Client: The target is bleomycin resistance protein: MSQSFLSDPVSRATSDSTGNAPQGGWADLVPELSVSNLQDSLSFWRDLLGFEVAYDRPAARFAYLVRGRLQVMLCELNGRWETAAMERPFGRGINFQMVVDRIAPMLKALENANWPLYEQASETWYRVGDQEYGQREFLVQDPDGYLMRFAERLGIREPSPQVRSGGDITR

The starting nanobody, numbered sequentially along the chain, is: QVQLVESGGGLVQPGRSLRLSCAASGYTGIILVMAWYRQAPGKQRELVASILPSGSADYADSVKGRFTISRDNGKNTVYLQMNSLKPEDTAVYYCNVNRNDYWGQGTQVTVSS

Consultant: Every structure and binding outcome here comes from computation, with no experimental measurement behind it.

Client: What does the binder mutation Leu52→Asp do?

Consultant: Predicted affinity falls, so the starting sequence remains the working design. In CDR2, Leu52 rests against the target's Asp40 and Pro143, whereas the variant has no reliable placement. A carboxylate so close to Asp40 would probably be repelled.

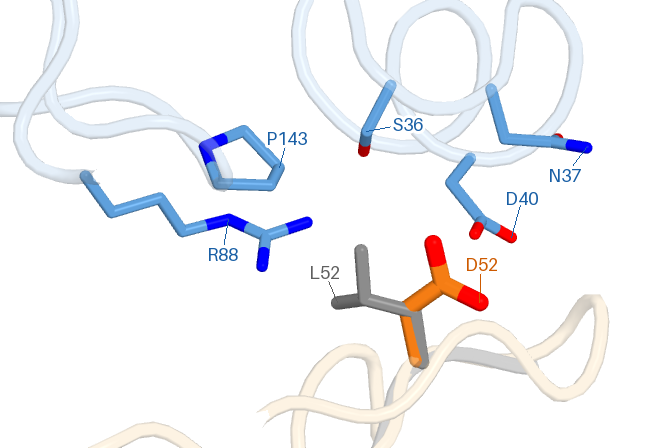
Leu52→Asp is overlaid on the earlier pose near target Asn37, Asp40 and Pro143, with the old side chain gray, the new one orange and target residues blue. Each close-up shows one of several predicted models, with close polar atoms joined by dashes; only those that persist from model to model count as bonds in the text.

Client: How about Ser54→Asn, in the same loop?

Consultant: It scores below the working design and is dropped. Ser54 touches the target's Asn37 and hydrogen bonds to Asp40 through both side chain and backbone. With Asn, the complex becomes uncertain. The amide can also donate hydrogen bonds, but it may reach too far for this geometry.

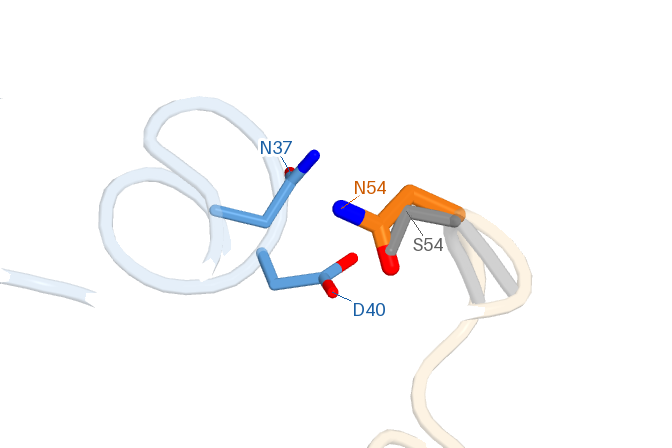
Ser54→Asn is overlaid on the earlier pose beside target Asn37 and Asp40.

Client: What happens with Asn100→Gly in CDR3?

Consultant: This is predicted to strengthen binding, and it enters the working design. Asn100 lies against the target's Asn114, while Gly only grazes Asn114 and Pro116. In CDR1, the binder's Ile30 trades contact with target Ser43 for Asp47. These contacts don't clearly explain the gain, though glycine may let CDR3 settle more comfortably.

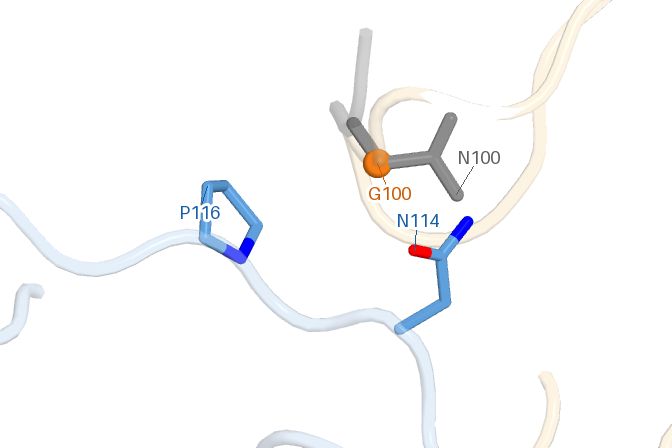
Asn100→Gly is shown with target Asn114 and Pro116.

Client: And Gly29→Asp + Val97→Thr + Gly100→Asp?

Consultant: Predicted affinity falls sharply, and none is kept. The original residues only skim the target: Gly29 at Asn112 and Ala113, Val97 at Asn114, and Gly100 at Asn114 and Pro116. The variant yields no dependable complex. Replacing two glycines with charged residues could crowd this surface, but the three effects can't be separated.

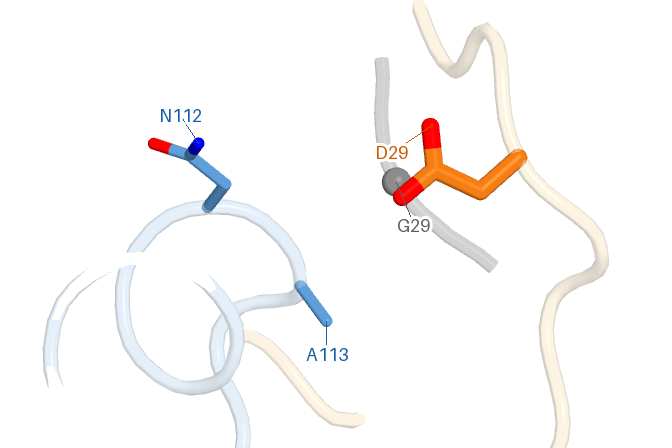
Gly29→Asp is overlaid on the earlier pose near target Asn112 and Ala113.

Client: What comes of Ile30→Phe + Leu32→Trp + Ser54→Arg?

Consultant: The set scores far below the working design and is discarded. Binder Ile30 sits against target Asp47 and Leu48, Leu32 against Ser43, Phe44 and Trp115, and Ser54 bonds to Asp40. No trustworthy pose emerges once all three grow. Aromatic rings can suit hydrophobic patches, but the combined bulk may be too much here.

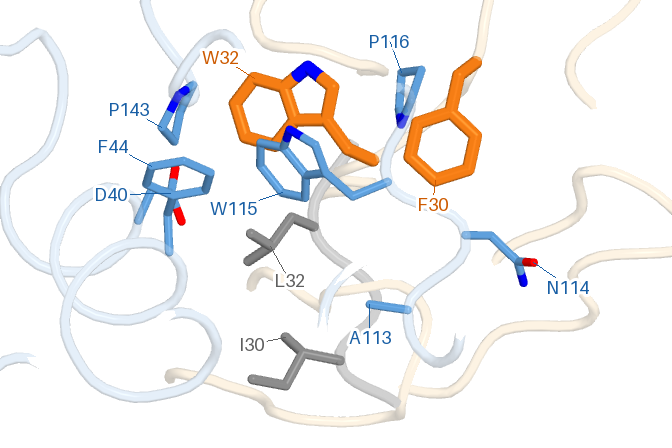
Leu32→Trp and Ile30→Phe are shown with target residues including Phe44, Trp115 and Pro116.

Client: How does Ile30→Met + Leu52→Gly + Arg99→Lys fare?

Consultant: Predicted affinity rises, and all three carry forward. Met30 keeps isoleucine's contacts with target Asp47 and Leu48. Gly52 gives up Pro143 and only brushes Asp40. In CDR3, Lys99 lies against target Pro116, as Arg did, and adds a hydrogen bond to the Pro143 backbone.

Nearby, binder Ser54 now hydrogen bonds to target Asn37, and binder Ser56 comes to rest against it. Removing leucine may let CDR2 nestle closer, although no single mutation can take the credit.

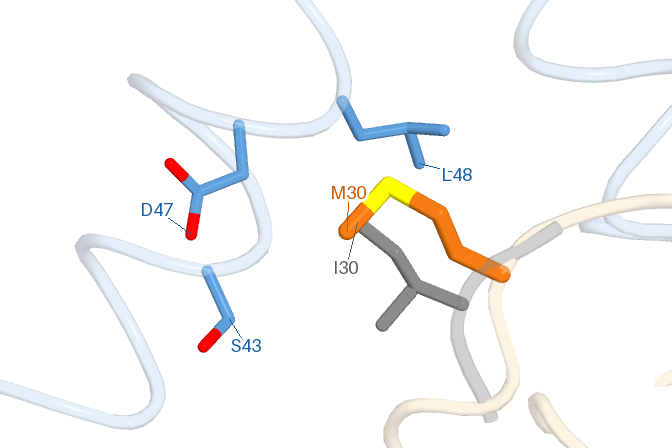
Ile30→Met is shown with target Ser43, Asp47 and Leu48.

Client: What about Gly29→Trp in CDR1?

Consultant: It is predicted to weaken binding greatly, so Gly stays. Gly29 now forms a backbone-to-backbone hydrogen bond with Asn112, in a target helix. The Trp variant can't be placed with confidence. Such a close approach probably leaves no room for an indole ring, or needs a backbone shape that favors glycine.

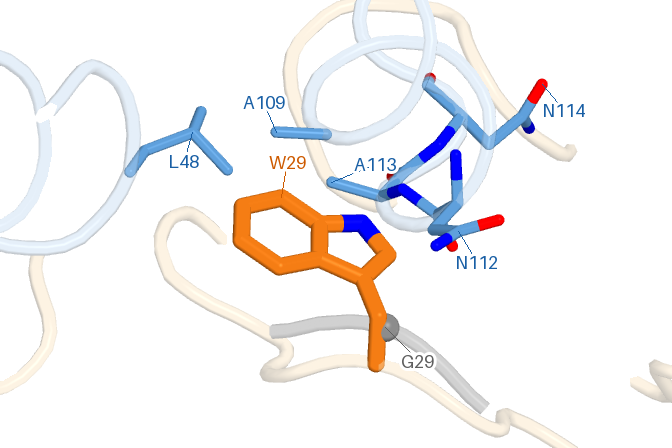
Gly29→Trp is overlaid on the earlier pose near target Leu48, Asn112 and Ala113.

Client: And Asp58→Glu in CDR2?

Consultant: Predicted affinity is essentially unchanged, and the working design keeps Asp. Both acids form a salt bridge with Arg88, in a target loop, and Glu also leans against it. Arginine's flexible side chain can presumably accommodate either length.

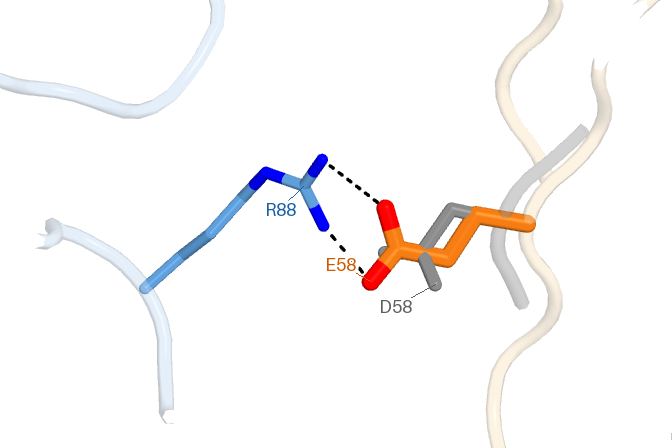
Asp58→Glu is shown with target Arg88.

Client: What does Thr28→His + Ser56→Lys + Gly100→Ala do?

Consultant: Predicted affinity falls steeply, and the set is left behind. Thr28 in CDR1 lightly touches target Asn112, Ser56 meets Asn37, and Gly100 skims Asn114 and Pro116. The variant has no convincing pose. Every mutation adds bulk, so crowding is plausible, but which one matters is unresolved.

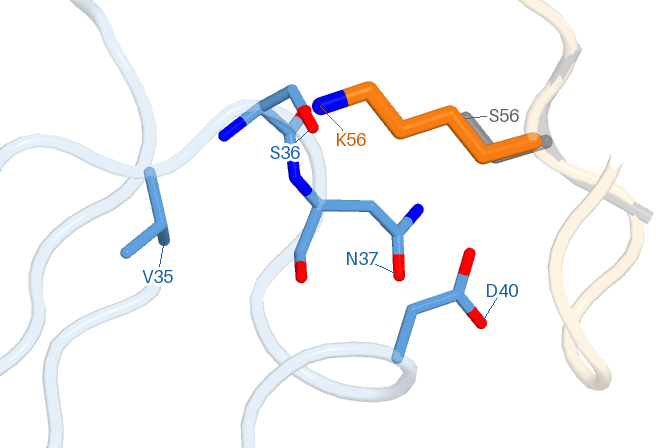
Ser56→Lys is overlaid on the earlier pose near target Ser36, Asn37 and Asp40.

Client: How about Lys99→Gly?

Consultant: It scores far above the working design and replaces it. Lys99 contacts target Pro116 and bonds to the Pro143 backbone, while Gly loses that bond and scarcely reaches Pro116. Further along CDR3, however, Asp101 gains a hydrogen bond to target Asn114, and Tyr102 settles against the same residue.

Adjacent glycines at 99 and 100 probably let the loop bring these neighbors into play. A side chain can make a hydrogen bond and still be worth removing.

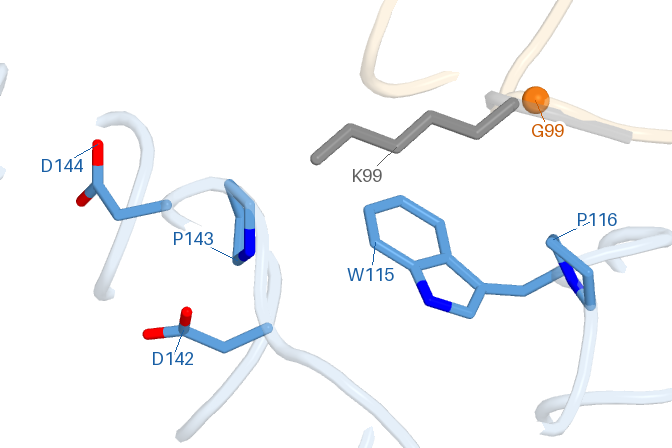
Lys99→Gly is shown with target residues including Trp115, Pro116 and Pro143.

Client: What happens with Ser56→Gly?

Consultant: Predicted affinity falls a long way, so Ser is retained. Its contact with target Asn37 gives way to a backbone hydrogen bond from Gly56 to target Asp40, and the binder shifts. The bonds from binder Ser54 to Asn37 and binder Asp101 to Asn114 both disappear. Ser56 seems to help hold an alignment on which both loops depend.

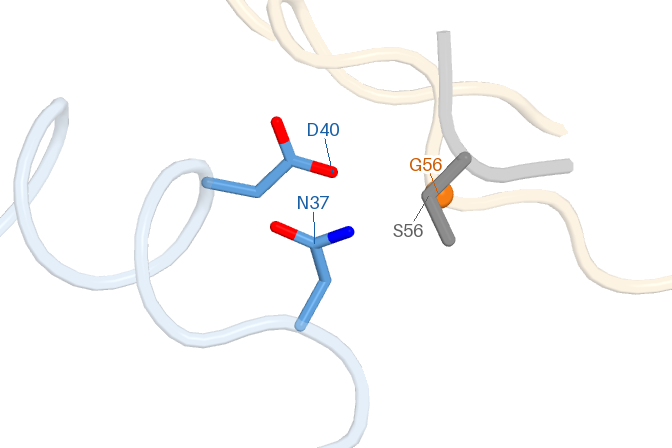
Ser56→Gly is shown with target Asn37 and Asp40.

Client: And Gly29→Trp + Gly52→Lys + Ser56→Gln?

Consultant: Together they are predicted to weaken binding severely, and none is adopted. Gly29 bonds to the target's Asn112 backbone, Gly52 grazes Asp40 and Ser56 touches Asn37, but the variant's placement is unreliable. Trp29 alone already caused a large predicted loss, so this says little about Lys52 or Gln56.

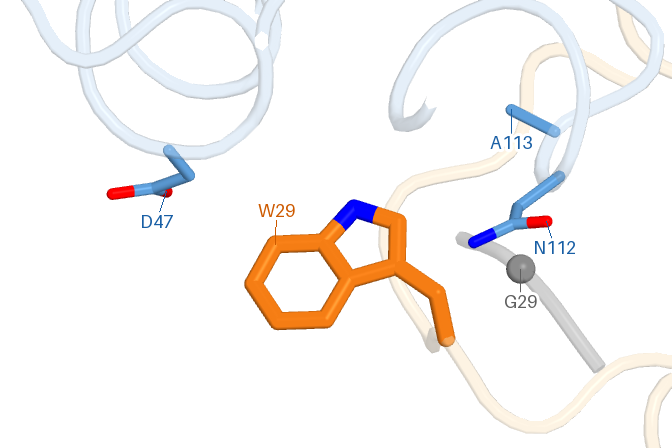
Gly29→Trp is overlaid on the earlier pose beside target Asp47, Asn112 and Ala113.

Client: What about Asp101→Glu in CDR3?

Consultant: The variant scores far below the working design, which keeps Asp. Asp101 hydrogen bonds to target Asn114, whereas Glu finds no consistent partner. The charge is the same, so the extra methylene probably misplaces the carboxylate. This bond appears much more sensitive to length than the salt bridge at binder position 58.

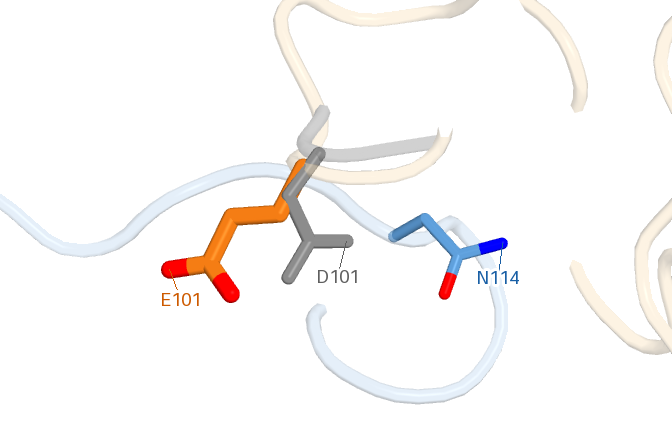
Asp101→Glu is shown with target Asn114.

Client: How does Asp58→Pro + Gly99→Ala + Asp101→Glu fare?

Consultant: Predicted affinity falls heavily, and the working design stands. The binder adopts a different pose. Pro58 loses the salt bridge to target Arg88 and only brushes Leu117 and Gln120. Ala99 lies against target Trp115, where Gly skimmed Pro116, and Glu101 leaves Asn114 to pair with Arg88.

The new salt bridge evidently doesn't make up for what is lost. Since Glu101 is costly by itself, the effects of the other two remain unclear.

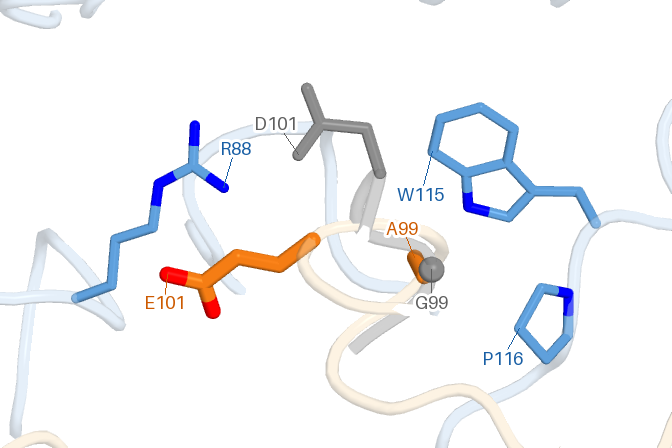
Asp101→Glu and Gly99→Ala are shown with target Arg88, Trp115 and Pro116, with the old binder overlaid on the new pose.

Client: What does Ser54→Arg do by itself?

Consultant: It is predicted to weaken binding substantially and is not kept. Ser54 hydrogen bonds to target Asn37 and Asp40, while the Arg variant gives no credible complex. Arginine could in principle pair with Asp40, but the earlier Asn result also suggests that this site needs a short side chain.

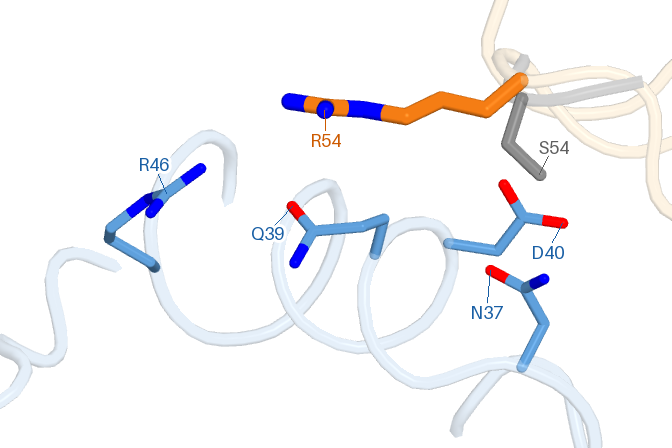
Ser54→Arg is overlaid on the earlier pose near target Asn37, Gln39, Asp40 and Arg46.

Client: Which design is best overall?

Consultant: The one carrying Ile30→Met + Leu52→Gly + Arg99→Gly + Asn100→Gly. Its predicted affinity is far above that of the start, though the modelled interface is only moderately confident.

Its sequence is: QVQLVESGGGLVQPGRSLRLSCAASGYTGMILVMAWYRQAPGKQRELVASIGPSGSADYADSVKGRFTISRDNGKNTVYLQMNSLKPEDTAVYYCNVNGGDYWGQGTQVTVSS

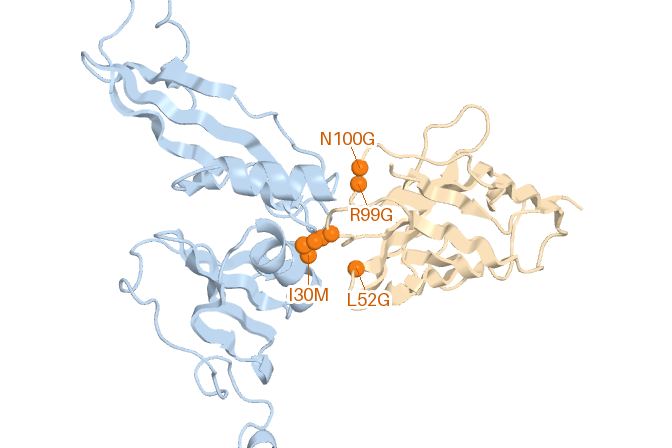
The whole final complex has the target in pale blue, the binder in pale orange and side chains that differ from the start as orange spheres.

Client: So what does this target want from a binder?

Consultant: The predictions favor a hydrophobic center with closely fitted polar contacts around it. Binder Met30, Leu32 and Val33 cover target Leu48, Phe44 and Trp115. Binder Asn98 also meets Trp115 and bonds to the target's Ala113 backbone, while Gly29 allows backbone pairing with target Asn112.

In CDR2, they favor serines at 54 and 56 facing the target's Asn37 and Asp40 patch, with binder Pro53 against Asp40. Glycine is accommodated at 52, and either acid at 58 pairs with target Arg88. In CDR3, they favor glycines at 99 and 100, which appear to let Asp101 and Tyr102 engage target Asn114.

On the binder, the predictions argue against bulk at 29, an acid at 52, longer side chains at 54, glycine at 56 and lengthening Asp101.